# Nanobody variants against UPF0235 protein DRJ52_04090

The target is UPF0235 protein DRJ52_04090 from a Thermoprotei archaeon.

Target sequence: MANYLIEDRDGVFLKVMVKSRAKANRIVGVEGDYLVVEIAAPPTAGRANTELLKFLRKELGVSQIAIIRGMRSRDKILFLRDADPAKVREAIEKILGESS

Starting nanobody, numbered sequentially along the chain: QVQLQESGGGLVQAGGSLRLSCAASGNISNILGMGWYRQAPGKERELVASIYGYVIPDYADSVKGRFTISRDNAKNTVYLQMNSLKPEDTAVYYCAAALFRGLIVKVEFSPDNVYWGQGTQVTVSS

Computed backbone of the complex, before any changes:
Amino acid sequence: MANYLIEDRDGVFLKVMVKSRAKANRIVGVEGDYLVVEIAAPPTAGRANTELLKFLRKELGVSQIAIIRGMRSRDKILFLRDADPAKVREAIEKILGESS
Amino acid sequence: QVQLQESGGGLVQAGGSLRLSCAASGNISNILGMGWYRQAPGKERELVASIYGYVIPDYADSVKGRFTISRDNAKNTVYLQMNSLKPEDTAVYYCAAALFRGLIVKVEFSPDNVYWGQGTQVTVSS
């Protein structure tokens, strides 16, 4: 069973797989234990990372977001500070359900 | 500012164990992660273990399976349990804390962006 969301006392960790150079920013699915996110930015000079964080912060309604692992990898772990794990999971599931 | 106080270092025979502690005080609400660096004689300071939040640890290859990092939220304390110690583990061990700076953070532990403790000596005799 895929588990892209890990609960922490102070927030939520998300495991994401970034597909850069996409036509639009979107949460598109799950592959293995990773949430697949398309980002409309090239991977160079940290641009895809910046766009990913801005997009997910807004899309998931979270206050603070950080990349904690995978700065130079498509496979990343993010930390969403003070995020409610139930609300984050529900938001993601709604996005994925509405896309189908 | 954040103040970091290490304890638990000392002299131990090879194969032995030690547990390091690091208590954080001051403006600790913005701590993103905590970790341990070490500096052996004649070497540069290297990251040994880090923990983000309370549940995501990471380890240097040289200590995987022997060292465990953990964090006690009630005491704002991070621990490094060091088992199966080797003479090559001899070093000064420094606690480090990385903070959130702003709403969107691209962070890796590095010497330039962490608060440091004063260090505690670990000596492993053969």

All structures and binding changes here are computed predictions, not measurements.

## Variant 1: Ile31Asp + Gly53Gln + Phe100Leu

With Ile31Asp + Gly53Gln + Phe100Leu, predicted affinity falls sharply, and the starting design remains the baseline. The binder's Ile31 (CDR1) and Gly53 (CDR2) originally only graze the target, while Phe100 (CDR3) lies against target Gln64, Ala66, Phe79 and Arg81. Losing that ring could be costly, but the variant cannot be placed reliably and no single replacement can be blamed.

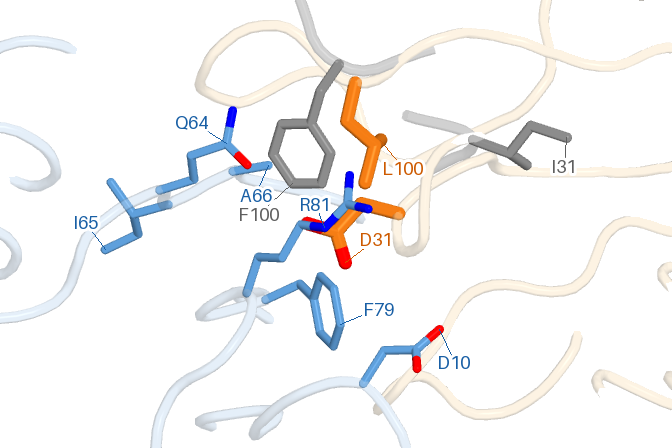
Phe100Leu and Ile31Asp overlaid on the earlier pose near target Gln64, Phe79 and Arg81, with old side chains gray, new ones orange and target residues blue. In every panel, a dashed line is a polar contact in that particular model; the text counts only contacts that most of the models share.

## Variant 2: Gly53Pro

Gly53Pro is predicted to diminish binding and is dropped. The binder's glycine sits at the margin of target Asp8 and Phe13, and the proline variant has no dependable position on the target. CDR2 may need the small size or backbone freedom of glycine here.

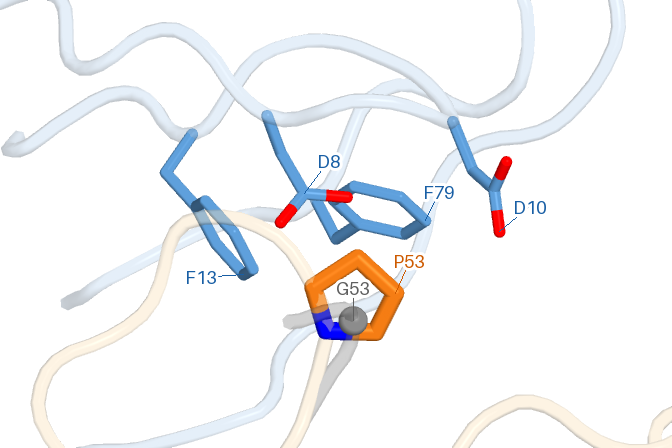
Gly53Pro overlaid on the earlier pose, with target Asp8, Asp10, Phe13 and Phe79.

## Variant 3: Val55Thr

Val55Thr improves predicted binding and becomes the baseline. In CDR2, valine rests against target Asp8 and Phe13. Threonine keeps the Phe13 contact and hydrogen-bonds to Asp8 through both side chain and backbone. It has nearly the shape of valine, but its hydroxyl probably makes a better neighbor for an aspartate. In CDR3, Phe100 and Lys106 gain contact with target Ile65 and Asn49, respectively, while Val107 loses its backbone bond to target Ile67.

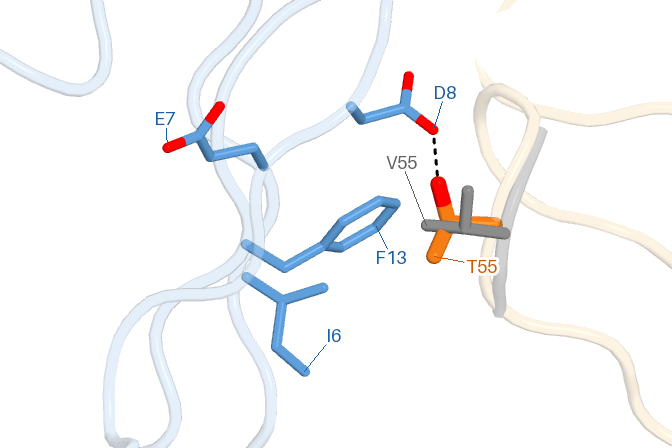
Val55Thr with target Ile6, Glu7, Asp8 and Phe13.

## Variant 4: Phe100Ser

The modelled interaction gets weaker with Phe100Ser, so phenylalanine stays. Its ring spans target Gln64, Ile65, Ala66, Phe79 and Arg81, whereas serine only brushes Gln64. The binder's Leu32 also loses contact with target Ala66. A small polar side chain seems unable to cover this broad patch of sheet.

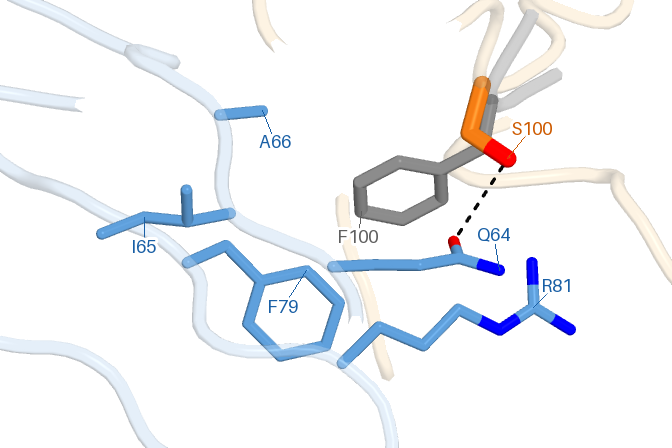
Phe100Ser with target Gln64, Ile65, Ala66, Phe79 and Arg81.

## Variant 5: Thr55Ile

Predicted affinity is lower for Thr55Ile, and the baseline keeps threonine. Isoleucine touches target Asp8 and Phe13, as valine did, but the hydrogen bonds to Asp8 disappear. Both purely hydrophobic residues trail threonine, which suggests that the hydroxyl is what matters here.

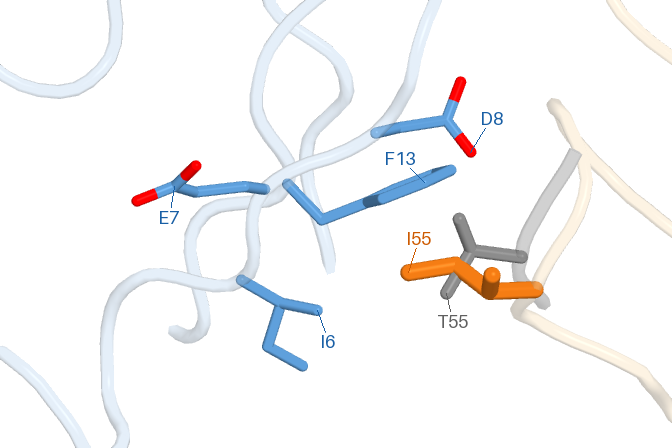
Thr55Ile with target Ile6, Glu7, Asp8 and Phe13.

## Variant 6: Gly53Arg + Tyr54Asn + Ile56Leu

Gly53Arg + Tyr54Asn + Ile56Leu greatly reduces predicted binding and is not kept. Where glycine made little contact, the binder's Arg53 forms salt bridges with target Asp8 and Asp10. Leu56 keeps target Phe13, trades Ile68 for Ile77 and makes a backbone hydrogen bond to Arg69.

However, Asn54 gives up the tyrosine's contacts with target Arg9 and Asp10 and its backbone bond to Asp8. The binder's Thr55 loses its bonds to Asp8 too. The new charge pairs apparently cannot offset this CDR2 disruption, though the replacements cannot be judged separately.

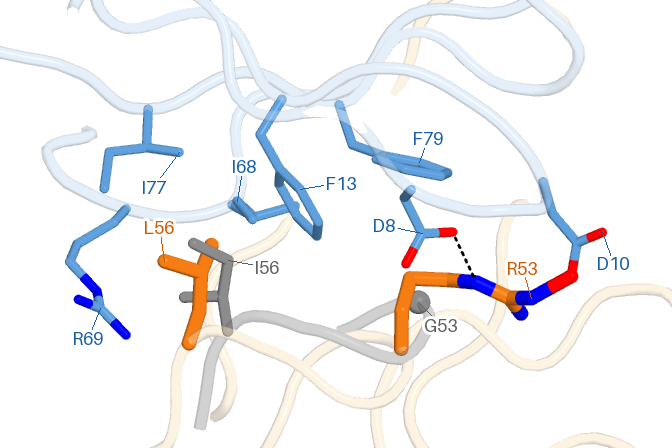
Gly53Arg and Ile56Leu with target Asp8, Asp10, Phe13, Ile68, Arg69 and Ile77.

## Variant 7: Ser29Ala

Ser29Ala leaves predicted binding essentially unchanged, and the baseline stands. This CDR1 residue hydrogen-bonds to target Arg81 through its backbone, which alanine does equally well. The bond between the binder's Tyr54 and target Arg9 disappears, suggesting that it contributes little.

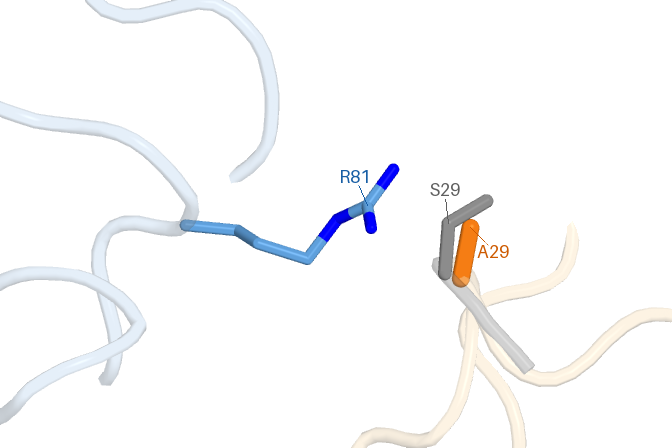
Ser29Ala beside target Arg81.

## Variant 8: Asn30Arg + Tyr52Asn + Tyr54Val

For Asn30Arg + Tyr52Asn + Tyr54Val, the modelled interaction is much weaker, and the baseline is retained. In the baseline, the binder's Asn30 hydrogen-bonds to target Arg81, Tyr52 covers target Phe13 and Ile68, and Tyr54 lies along target Arg9 and Asp10. The variant has no trustworthy placement, so its contacts are unknown. Charge repulsion near Arg81 and the loss of both rings are plausible causes.

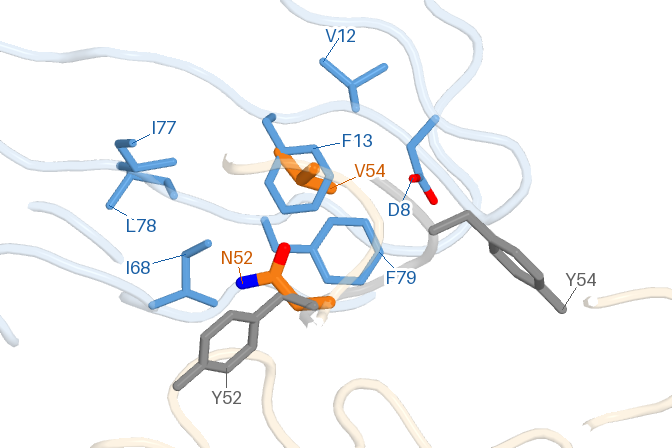
Tyr54Val and Tyr52Asn overlaid on the earlier pose, with target Asp8, Phe13, Ile68 and Phe79.

## Variant 9: Asn30His + Tyr52Gln + Phe100Tyr

Asn30His + Tyr52Gln + Phe100Tyr is predicted to diminish binding substantially and is set aside. The binder's His30 lacks asparagine's hydrogen bond to target Arg81. Gln52 still touches target Phe13 and Ile68, but brings a polar amide to hydrophobic partners. Tyr100 keeps the phenylalanine's contacts and adds hydrogen bonds to the backbone of target Gln64 and Ile65. With so much preserved, the contacts do not fully explain the size of the drop.

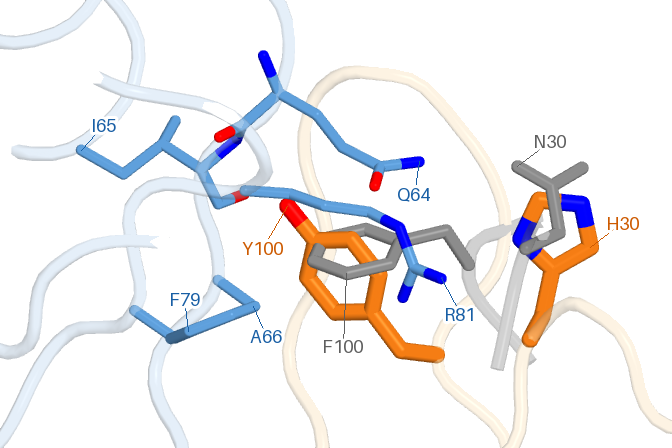
Phe100Tyr and Asn30His with target Gln64, Ile65, Phe79 and Arg81.

## Variant 10: Asn30Ser + Asp58Asn + Phe100Val

Predicted affinity falls with Asn30Ser + Asp58Asn + Phe100Val, so none is carried forward. The binder's Ser30 loses the hydrogen bond to target Arg81, and neutral Asn58 in CDR2 loses the aspartate's salt bridge with target Arg69. Val100 only skims target Gln64 and Arg81, leaving the ring's patch largely uncovered. Any of these losses could contribute.

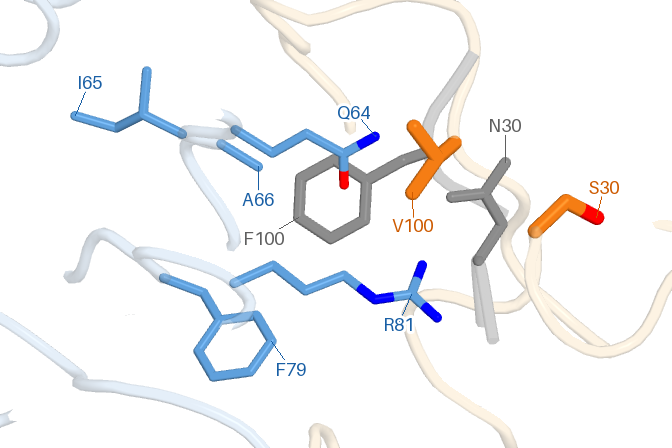
Phe100Val and Asn30Ser with target Gln64, Ala66, Phe79 and Arg81.

## Variant 11: Asn30Asp + Phe100Tyr + Gly102Ser

Asn30Asp + Phe100Tyr + Gly102Ser lowers predicted affinity markedly, leaving the baseline in place. The binder's Asp30 turns a hydrogen bond with target Arg81 into a salt bridge, and Ser102 preserves glycine's backbone bond to target Gln64. Tyr100 keeps target Phe79 and Arg81 but loses Gln64, Ile65 and Ala66. The binder's Ile104 and Lys106 also lose some contact with the target helix. CDR3 may be seated less well, though the responsible replacement is unclear.

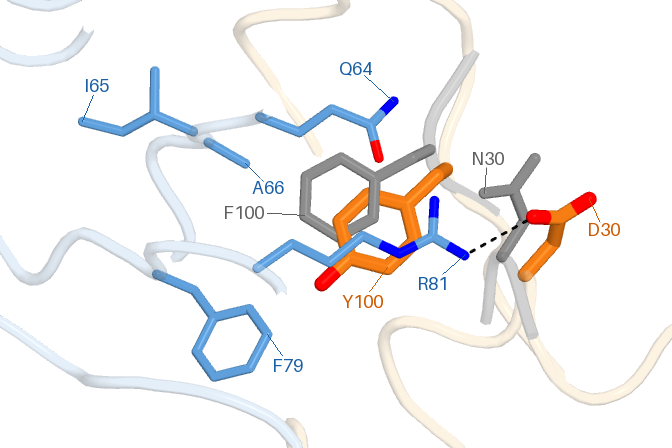
Phe100Tyr and Asn30Asp with target Gln64, Ala66, Phe79 and Arg81.

## Variant 12: Phe100Trp

Phe100Trp is predicted to boost binding and becomes the baseline. Tryptophan meets the same target residues as phenylalanine: Gln64, Ile65, Ala66, Phe79 and Arg81. Its larger ring system probably covers them more fully, which fits the loss seen with serine. The binder's Val107 regains its backbone bond to target Ile67, while Leu32 and Ile104 lose contact with target Ala66 and Arg57, respectively.

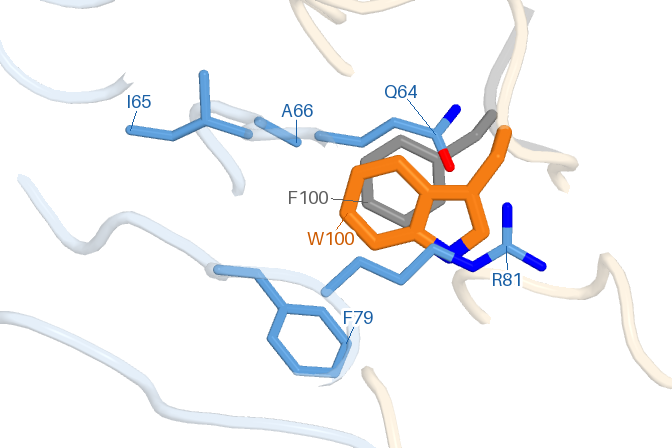
Phe100Trp with target Gln64, Ile65, Ala66, Phe79 and Arg81.

## Variant 13: Tyr52Val

Predicted binding is reduced by Tyr52Val, and the baseline keeps tyrosine. Valine retains target Phe13 and Ile68 and also touches Phe79, while the binder's Ile56 shifts from target Ile68 to Ile77. These contacts offer no clear explanation, although the smaller side chain may bury less surface.

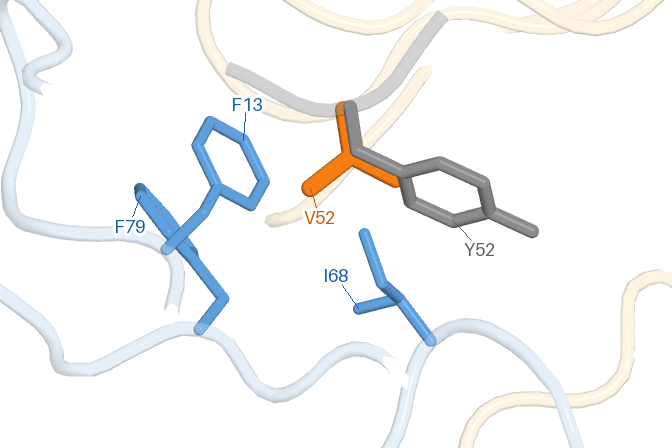
Tyr52Val with target Phe13, Ile68 and Phe79.

## Variant 14: Tyr52Val + Lys106Leu + Glu108Trp

With Tyr52Val + Lys106Leu + Glu108Trp, predicted affinity rises, and all three enter the baseline. The binder's Val52 again meets target Phe13, Ile68 and Phe79. In CDR3, Lys106 had hydrogen-bonded to target Thr50 and the Gly46 backbone and touched Asn49 and Met71. Leucine instead lies against Asn49 and Leu53 of the target helix. Trp108 gives up the glutamate's salt bridge with target Arg72 to rest on Ile68 and hydrogen-bond to its backbone. The binder's Ile104 gains target Ile65, and Val107 exchanges its bond to target Ile67 for contact with Met71.

Because Tyr52Val alone lowers predicted affinity, the gain presumably depends on one or both CDR3 replacements. Burying hydrophobic surface may be worth more here than exposed polar bonds.

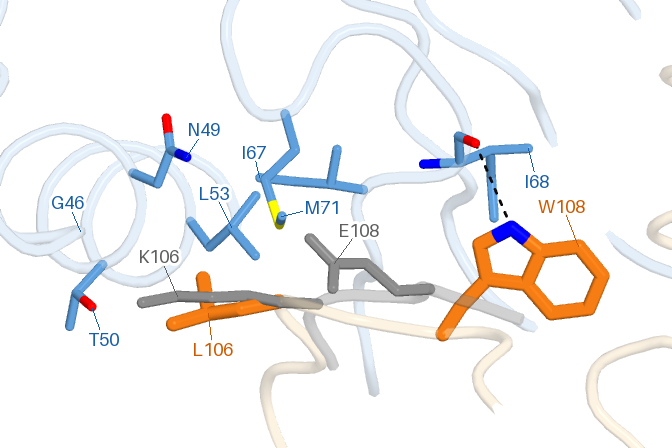
Lys106Leu and Glu108Trp with target Asn49, Thr50, Leu53, Ile68 and Met71.

## Variant 15: Asn30Tyr + Leu103Gln + Trp108Phe

The modelled interaction weakens with Asn30Tyr + Leu103Gln + Trp108Phe, so the baseline holds. The binder's Tyr30 loses the hydrogen bond to target Arg81. Gln103, like leucine, touches target Arg57 and pairs with the Ile65 backbone. Phe108 stays on target Ile68 but lacks tryptophan's ring NH and makes no bond to that backbone. The missing hydrogen bonds are plausible causes, as is lost contact between the binder's Leu32 and Ile104 and target Phe79 and Ile65, respectively.

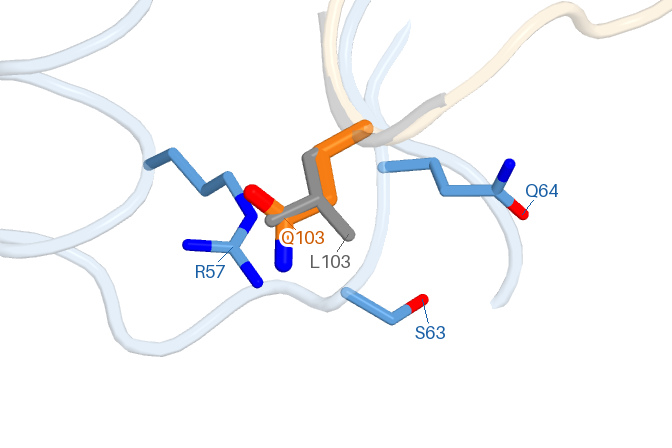
Leu103Gln with target Arg57, Ser63 and Gln64.

## Variant 16: Leu103Pro

Predicted affinity is about the same with Leu103Pro, and leucine is retained. Proline keeps the contact with target Arg57 and the backbone bond to Ile65, although the binder's Leu32 loses target Phe79. Proline has no backbone NH, so the bond presumably uses its carbonyl, which may explain the tolerance.

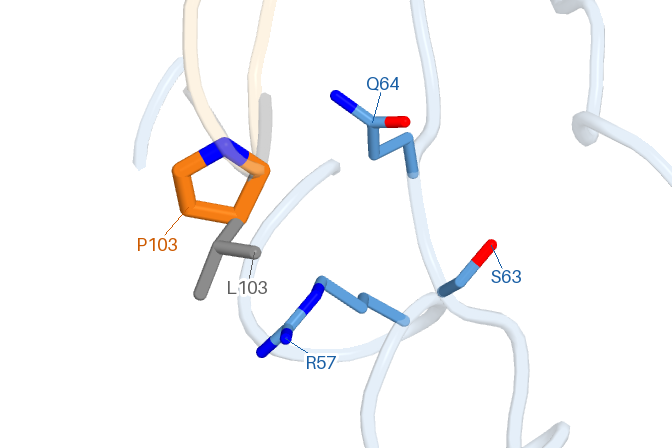
Leu103Pro with target Arg57, Ser63 and Gln64.

## The resulting design

The best design is variant 14, which carries Tyr52Val + Val55Thr + Phe100Trp + Lys106Leu + Glu108Trp. Its interface is modelled with confidence, and its predicted affinity is far higher than that of the starting nanobody.

Final sequence: QVQLQESGGGLVQAGGSLRLSCAASGNISNILGMGWYRQAPGKERELVASIVGYTIPDYADSVKGRFTISRDNAKNTVYLQMNSLKPEDTAVYYCAAALWRGLIVLVWFSPDNVYWGQGTQVTVSS

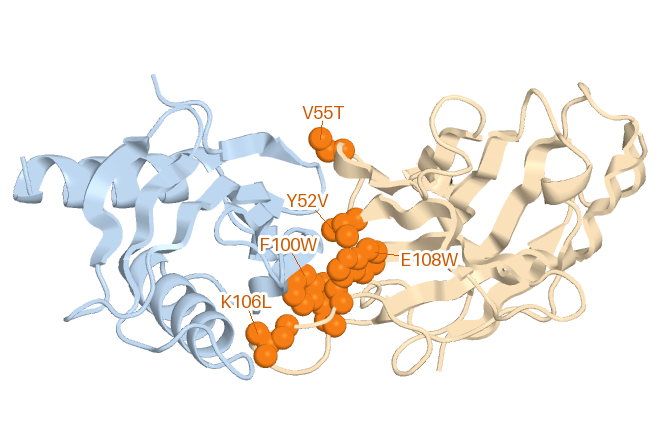
The final complex, with the target pale blue, the binder pale orange and side chains that differ from the start as orange spheres.

## What this target wants from a binder

The predictions favor a CDR3 that runs along the edge of the target's sheet, with binder residues 102, 103 and 105 making backbone bonds to target Gln64, Ile65 and Ile67. Binder position 100 needs a large aromatic side chain over target Ala66, Phe79 and Arg81, with tryptophan the best tried. The binder's Ile104 and Leu106 supply hydrophobic contact with the helix around target Leu53, and Trp108 covers target Ile68, although Leu106 and Trp108 are supported only together.

In CDR2, the predictions favor threonine at 55 to bond with target Asp8, and hydrophobic residues at 52 and 56 against target Phe13. Valine at 52 is not a gain by itself. The binder's Gly53, Tyr54, Asp58 and, in CDR1, Asn30 are worth keeping, though the evidence for all but Gly53 comes only from combined replacements. Position 29 tolerates alanine and 103 tolerates proline.

The predictions argue against small residues at binder position 100, purely hydrophobic ones at 55, proline at 53, and new salt bridges that come at the expense of existing packing and hydrogen bonds.